The target, cell division protein ZapA from an unclassified Prevotella, has the sequence: MRKLFKNKEKKHLKIHIYEWDIDVYVPENEEQRYIKAAENVSQKIEAYMDIYVRQQYVPQKSYMEILLMTLLDIAVTSTEKERVLGFNKFWRRINNIIKNK

The starting antibody Fv is: VH: QVQLVQSGAEVKKPGSSVKVSCKAFGGTFSNFAYSWVRQAPGQGLEWMGRINPLLDLINYAQKFQGRVTLIADKSTNTAYMELSSLRSEDTAVYYCAGMERATASPRPLIWGQGTMVTVSS VL: DIQMTQSPSSLSASVGDRVTITCRASQGIIIQLAWYQQKPEKAPKSLIYAASRLQSGVPSRFSGSGSGTDFTLTISSLQPEDFATYYCQQRMSFPFTFGGGTKVEIK

The predicted pose of the binder on its target:
Amino acid sequence: MRKLFKNKEKKHLKIHIYEWDIDVYVPENEEQRYIKAAENVSQKIEAYMDIYVRQQYVPQKSYMEILLMTLLDIAVTSTEKERVLGFNKFWRRINNIIKNK
Amino acid sequence: QVQLVQSGAEVKKPGSSVKVSCKAFGGTFSNFAYSWVRQAPGQGLEWMGRINPLLDLINYAQKFQGRVTLIADKSTNTAYMELSSLRSEDTAVYYCAGMERATASPRPLIWGQGTMVTVSS
Amino acid sequence: DIQMTQSPSSLSASVGDRVTITCRASQGIIIQLAWYQQKPEKAPKSLIYAASRLQSGVPSRFSGSGSGTDFTLTISSLQPEDFATYYCQQRMSFPFTFGGGTKVEIK
């Protein structure tokens, strides 16, 4: 089947992450997924700010550390999912190819 | 669209306590952190404390530590501020203000209408 | 506690004037600063957050700038409805302290 669908056009989306707006170009019909991801990121940043910065009375993390902690948390979660789902998905894809030859 | 509606004006005697309510309408109560701010007649705004029900965090300004208690009641969608050992200097309008946890769009701090508390003999 | 020093404490201006209000933090707050407008006998209204970002529905004649310790609220062309008291607030760390306010009055 030749590409019945041309490359999905990317749509401009202005996304609010914590206290910044960024302009991103996302695949068509992926807007809600990006919006939800931005919400999750923002909520993690906000929680870390409340716990590690706003309290003032323990060695406080810098603003940069809060952002890096958020990135690390997301990366660890993503890597764990990729390890499980990606491995099984790869072998499932291979089996389908063999079975349908 | 969230609205915060506060309890009515109160007149209190020195040494007593007051409990001001702040009921949230049109949103999910637990998605907001609730700040309390007061304003004495002719004076500026003074931050008293904040309760964040989602994180189970409560923070008070040192000036009010020991006299103020913040409560979030999820079953009634109502935040409360209780101030004890009242003095004439506590005469002020008391505001609740809610900030929704971060979303993919900017949201303002939503203010209640204010509650006048007068402390007099 | 982070102290917020707001100046001037009051000013008189005419419709159409450019108005500038300053706010200084006693220690660095990056961009964790908000501006509020309050009219007599009313609750404050949010104008600006994160030092420079306008709240939804706020006229574009309002702008904020600054980072670190020094911040400015500017009204580019004062309108009759802008006569009010303005407050800054730092939101970097608890307690989230306010500046003393700036009353903008009719000249």

Numbering is sequential along each chain. Antibody residues carry the prefix VH or VL, and all others belong to ZapA. At the start, CDR-H2 and CDR-H3 lie along the helix bearing Gln43, Glu46 and Asp50. CDR-L3 meets the following loop, Arg54 to Gln56, while CDR-L1 and CDR-L2 face the stretch from His16 to Asp21. Every structure and binding outcome described here is computed rather than measured.

## Mutant 1

VH P106T/VL Y49F leaves predicted binding essentially unchanged, and the starting design is kept. VH Pro106 in CDR-H3 and VL Tyr49 in the framework both rest against His16, whereas their replacements only graze the target. These His16 contacts therefore appear dispensable.

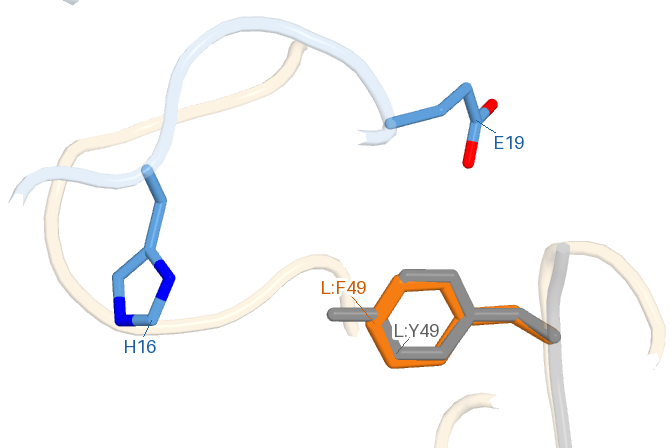
VL Y49F beside His16 and Glu19, with the old side chain gray, the new one orange and target residues blue. The close-ups each come from a single predicted structure, whose polar contacts are dashed; the text follows the consensus of the predictions, so the two can differ.

## Mutant 2

With VH A102P, predicted binding is improved, and the edit is carried forward. Like alanine, this CDR-H3 proline packs against Ser42, Gln43 and Glu46, keeping the backbone hydrogen bond to Gln43 but not that to Glu46. Elsewhere, VL Arg53 gains a hydrogen bond to His16. The proline ring may help by holding the loop in a suitable shape.

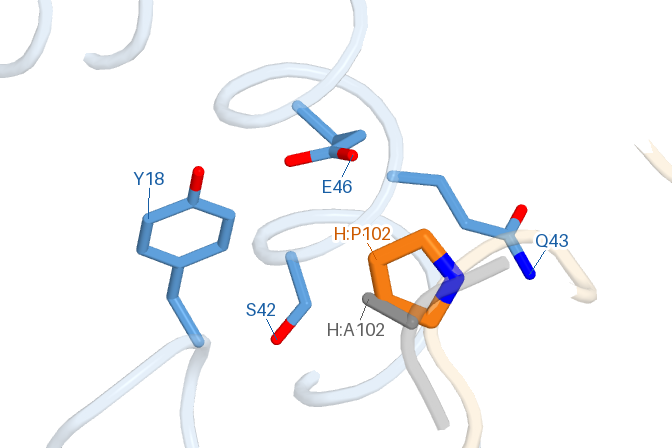
VH A102P with Tyr18, Ser42, Gln43 and Glu46.

## Mutant 3

VL F94G reduces predicted binding and is dropped. In CDR-L3, the phenylalanine lies against Arg54 and Gln55 while its backbone hydrogen-bonds to Arg54 and Gln56. Glycine loses both kinds of contact, suggesting that a side chain here also steadies the backbone.

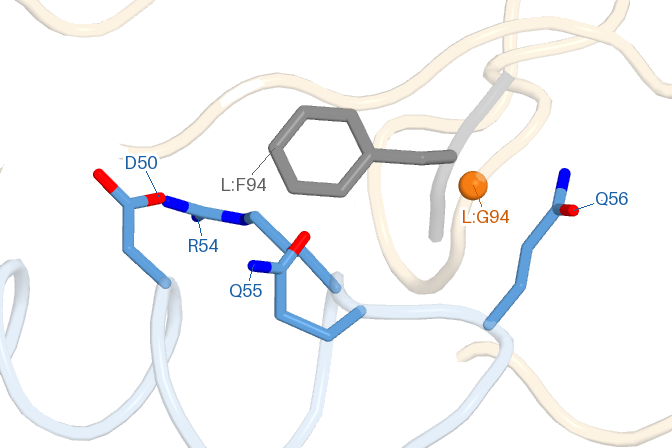
VL F94G with Asp50, Arg54, Gln55 and Gln56.

## Mutant 4

Predicted binding is greatly reduced by VH L57E, which is discarded. The CDR-H2 leucine packs against Asp50, so glutamate would probably bring two negative charges together. The mutant cannot be placed reliably on the target, leaving this explanation unconfirmed.

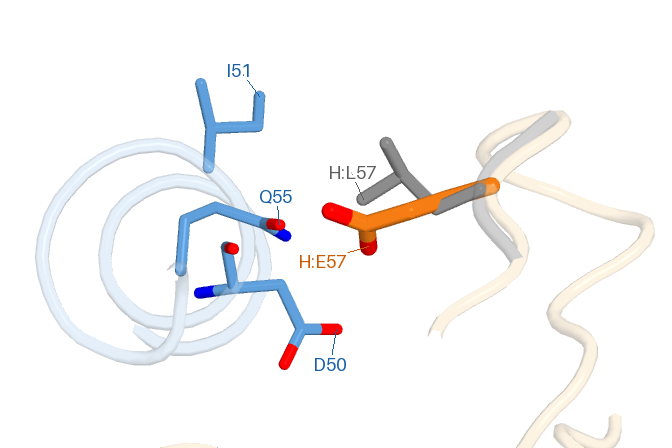
VH L57E, overlaid on the earlier pose, with Asp50, Ile51 and Gln55.

## Mutant 5

VL R53K/F94W sharply reduces predicted binding and is not kept. In CDR-L2, lysine preserves arginine's salt bridge to Asp21 but loses His16. Tryptophan holds Arg54 and Gln55 without the bond to Gln56, and VH Asn52 and VH Leu55 release Asp50. Either edit could be responsible.

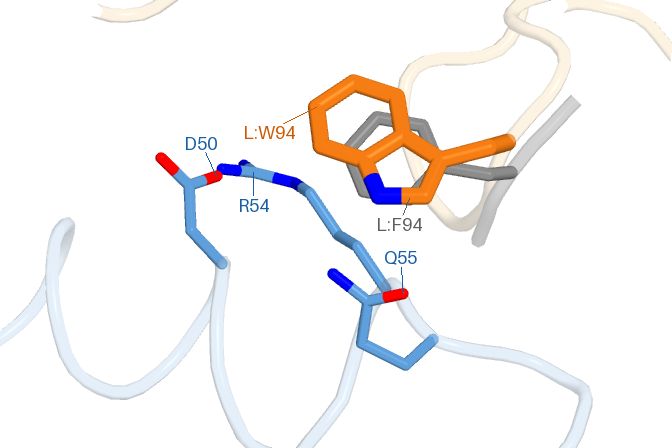
VL F94W with Asp50, Arg54 and Gln55.

## Mutant 6

For VH N52D/R101T with VL F94Y/F96Y, predicted binding is greatly reduced, and all are dropped. Originally, VH Asn52 hydrogen-bonds to Asp50, VH Arg101 does so to Gln43, and both phenylalanines contact Arg54. No dependable pose emerges afterwards, though repulsion between the new aspartate and Asp50 is plausible.

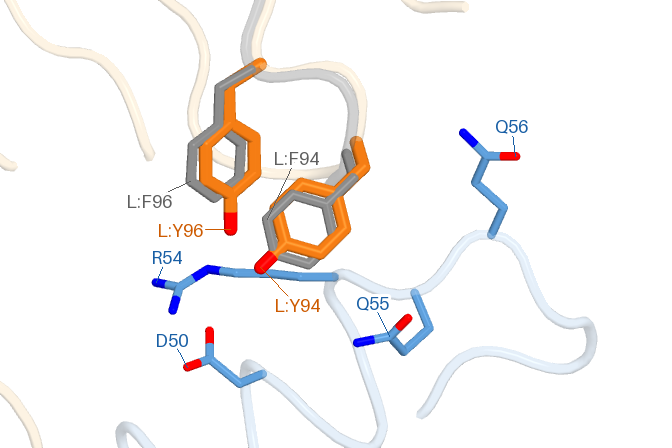
VL F94Y/F96Y, overlaid on the earlier pose, with Asp50 and Arg54 to Gln56.

## Mutant 7

Combining VH R50N with VL I30L/R53K/F96L strongly reduces predicted binding, so the best design so far stands. VH Asn50 lacks arginine's salt bridge to Asp50, VL Leu96 loses the packing against Arg54, and VL Lys53 again gives up His16. VL Leu30 still meets Tyr63, so the other losses seem likelier causes.

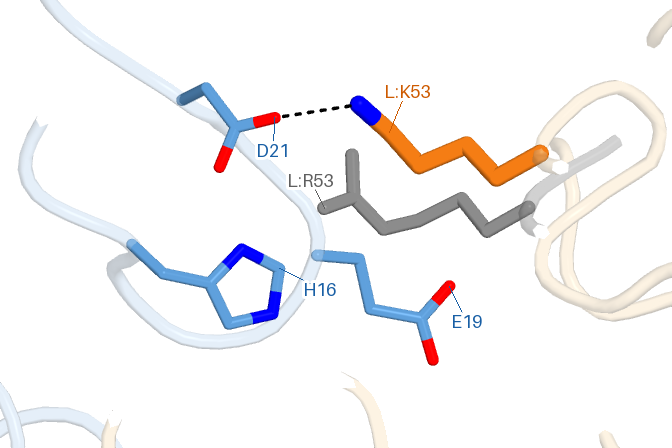
VL R53K with His16, Glu19 and Asp21.

## Mutant 8

VL R53Y/R91M greatly reduces predicted binding and is set aside. VL Arg53 had paired with Asp21, and VL Arg91 had bonded to Arg54 through its backbone. The new contacts are uncertain, but a neutral tyrosine cannot supply that salt bridge, which may contribute.

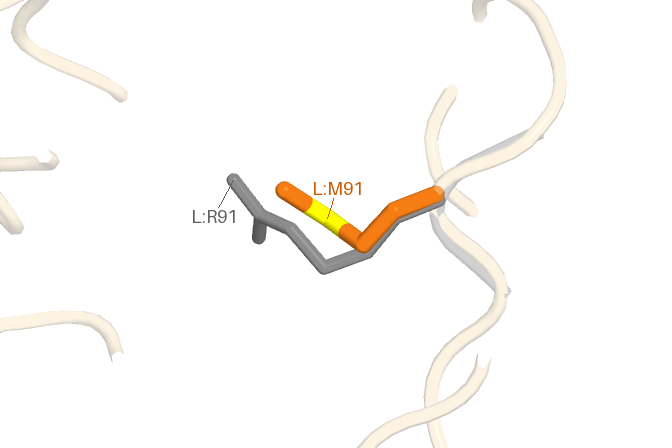
VL R91M, overlaid on the earlier pose, with no target residue near enough to draw.

## Mutant 9

VH P108S/VL Q32F improves predicted binding and becomes the best design so far. In CDR-L1, glutamine's hydrogen bonds to Glu19, Arg54 and Tyr63 give way to a ring packed among Tyr18, Met49 and Tyr63, a largely nonpolar patch that plausibly suits it. VH Arg107 also gains a salt bridge to Glu19. VH position 108 makes no lasting contact before or after, though an indirect contribution remains possible.

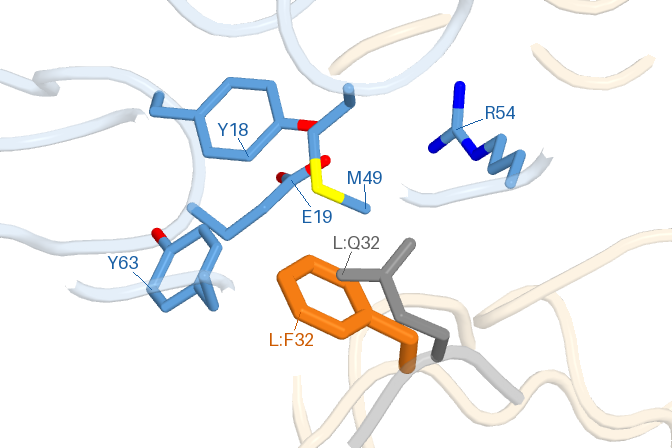
VL Q32F with Tyr18, Glu19, Met49, Arg54 and Tyr63.

## Mutant 10

Predicted binding is much reduced by VH S105L with VL F32Y/Y49H/F94V, and none is retained. VL Tyr32 loses Tyr63, perhaps because its hydroxyl fits poorly, and VL Arg91 loses its bond to Arg54, which VH Arg107 now approaches with like charge. VL His49 trades packing for a hydrogen bond to Glu19, while the other edited positions keep their contacts. No single cause can be isolated.

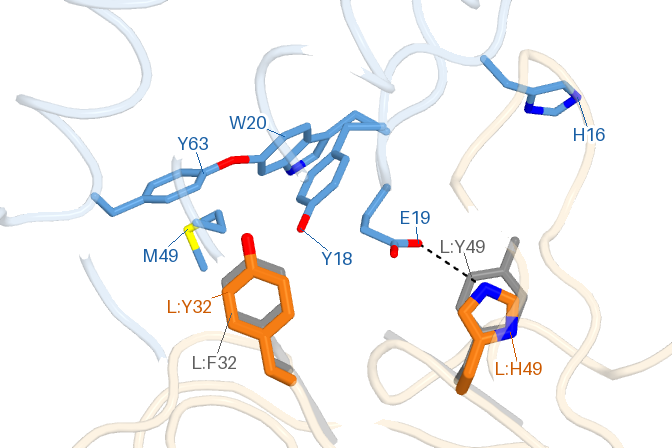
VL F32Y/Y49H with Tyr18, Glu19, Met49 and Tyr63.

## Mutant 11

VH L55M/A104K with VL Y49S/A50Y greatly reduces predicted binding and is discarded. VH Met55 retains Ala47 and Asp50, but VH Lys104 leaves alanine's place against Ile35 and Glu39, possibly for lack of room. Both edited VL positions stop packing against Glu19, and its salt bridge with VH Arg107 disappears. These losses cannot be weighed separately.

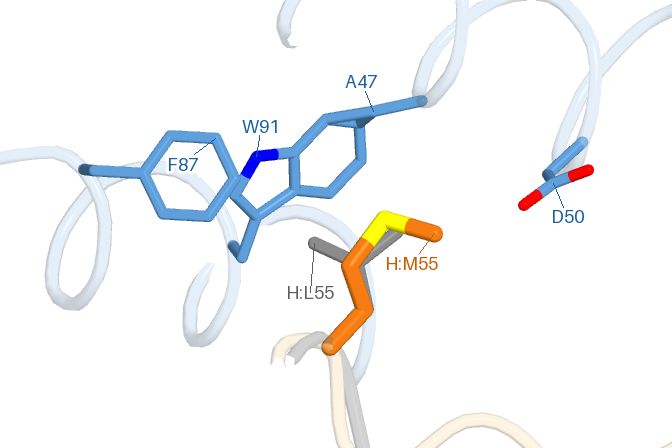
VH L55M with Ala47, Asp50, Phe87 and Trp91, the old binder overlaid on the new pose.

## Mutant 12

With VH L109D and VL I31V/A50Y/R91Y, predicted binding is improved, and all are carried forward. VL Tyr50 covers Tyr18 as well as Glu19, and VL Val31 meets Glu19 where isoleucine met Trp20. VL Tyr91 keeps the backbone bond to Arg54, VL Met92 gains Met49, and VH position 109 still makes no lasting contact. Broader packing and less positive charge near Arg54 may both help. Since VL A50Y also occurs in mutant 11, its value may depend on its neighbours.

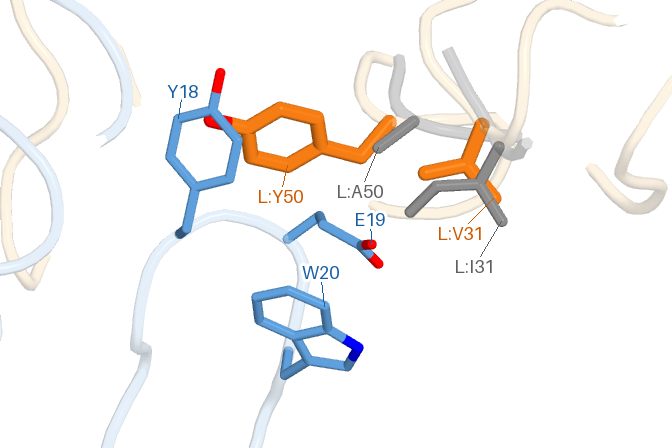
VL I31V/A50Y with Tyr18, Glu19 and Trp20.

## Mutant 13

After VH L57I, predicted binding is about the same, so leucine stays. Isoleucine only brushes Asp50, Ile51 and Gln55. Close packing against Asp50 thus seems less important here than avoiding a negative charge.

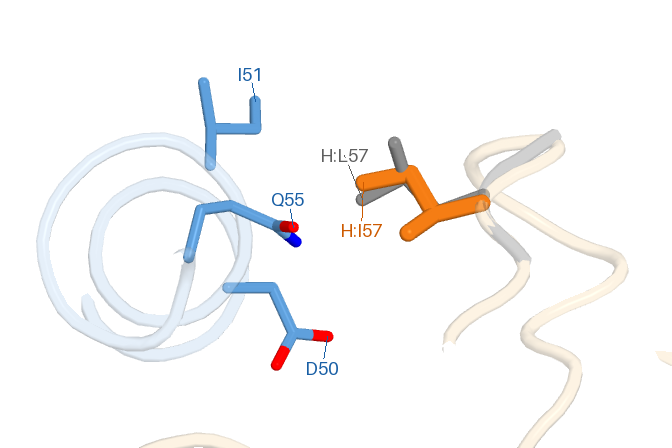
VH L57I with Asp50, Ile51 and Gln55.

## Mutant 14

VL F32L reduces predicted binding and is not adopted. Leucine loses Tyr63 and scarcely reaches Tyr18 and Met49, while VL Met92 also parts from Met49. This lone edit suggests that the patch rewards a broad aromatic ring beyond hydrophobicity alone.

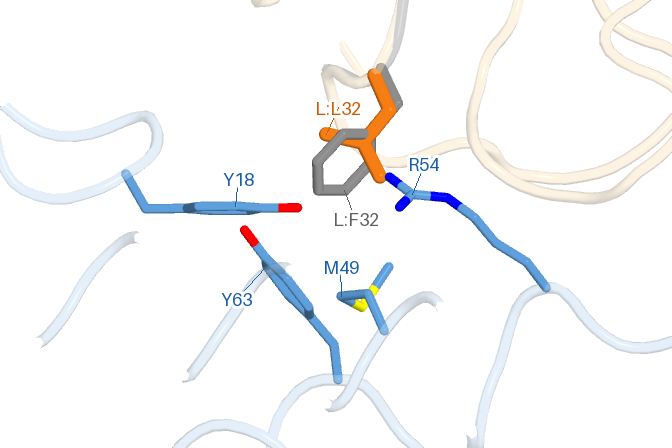
VL F32L with Tyr18, Met49, Arg54 and Tyr63.

## Mutant 15

Predicted binding is reduced with VL Y50P/Y91D, and both tyrosines stay. Proline keeps Glu19 but loses Tyr18, while aspartate adds a salt bridge to Arg54. That bridge apparently fails to offset the lost packing, which includes VL Val31 on Glu19 and VL Met92 on Met49.

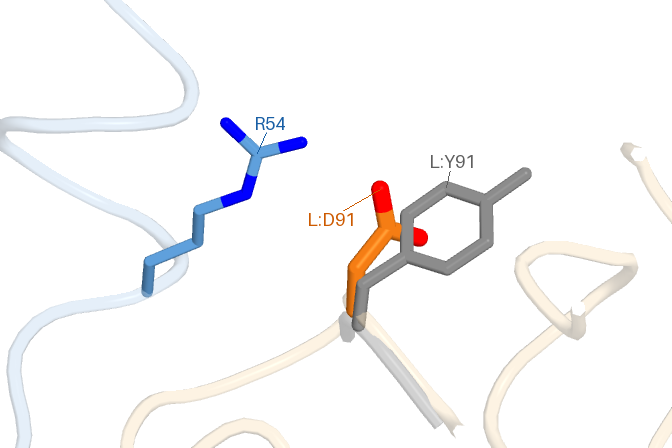
VL Y91D with Arg54, the old binder overlaid on the new pose.

## Mutant 16

VL R53S severely reduces predicted binding and is dropped. Arginine bridges to Asp21 and, in the best design so far, hydrogen-bonds to the backbone of Tyr18 and Trp20. The mutant has no trustworthy pose, but a short, neutral serine presumably cannot replace these interactions.

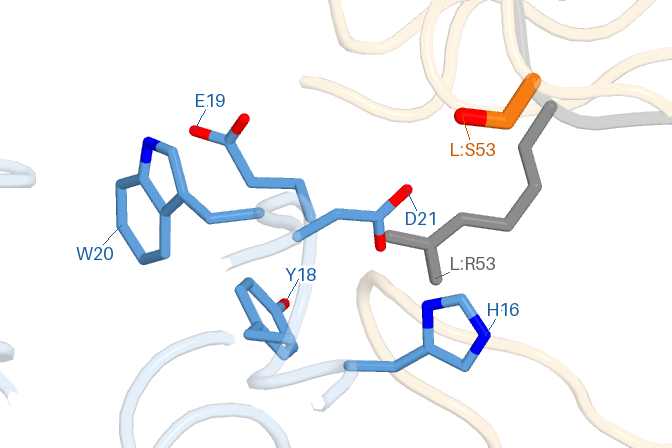
VL R53S, overlaid on the earlier pose, with His16 and Tyr18 to Asp21.

## The final design and the site's preferences

The best design overall is mutant 12, which carries VH A102P/P108S/L109D and VL I31V/Q32F/A50Y/R91Y. Its predicted binding is greatly improved over the start, and its interface is modelled with confidence.

Its sequence is: VH: QVQLVQSGAEVKKPGSSVKVSCKAFGGTFSNFAYSWVRQAPGQGLEWMGRINPLLDLINYAQKFQGRVTLIADKSTNTAYMELSSLRSEDTAVYYCAGMERPTASPRSDIWGQGTMVTVSS VL: DIQMTQSPSSLSASVGDRVTITCRASQGIIVFLAWYQQKPEKAPKSLIYYASRLQSGVPSRFSGSGSGTDFTLTISSLQPEDFATYYCQQYMSFPFTFGGGTKVEIK

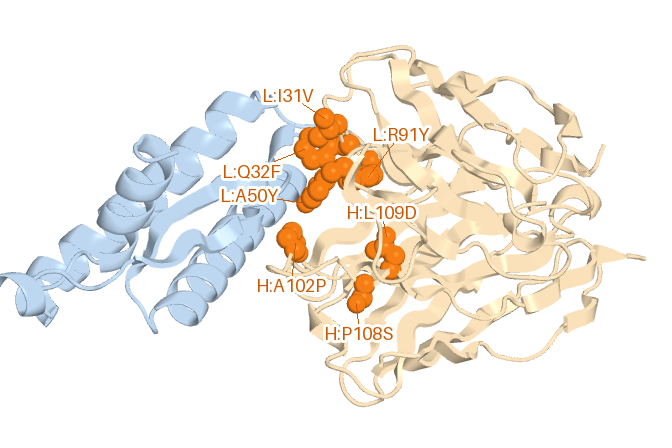
The final complex, with ZapA pale blue, the antibody pale orange and side chains that differ from the start as orange spheres.

The predictions favor aromatic packing flanked by arginines that meet the target's acids. VL position 32 does best with phenylalanine against Tyr18, Met49 and Tyr63, and VH position 102 does better with proline than alanine against the helix. VL Arg53 pairs with Asp21, and VH Arg50, supported by VH Asn52, engages Asp50. VL Phe94 and VL Phe96 hold the Arg54 loop. Tyrosines at VL positions 50 and 91 and a small residue at VH position 104 also appear suitable, although their support, like that for VH Arg50, VH Asn52 and VL Phe96, comes only from combined edits.

The predictions disfavor acidic side chains beside Asp50, glycine at VL position 94, leucine in place of VL Phe32, and every mutant that replaces VL Arg53.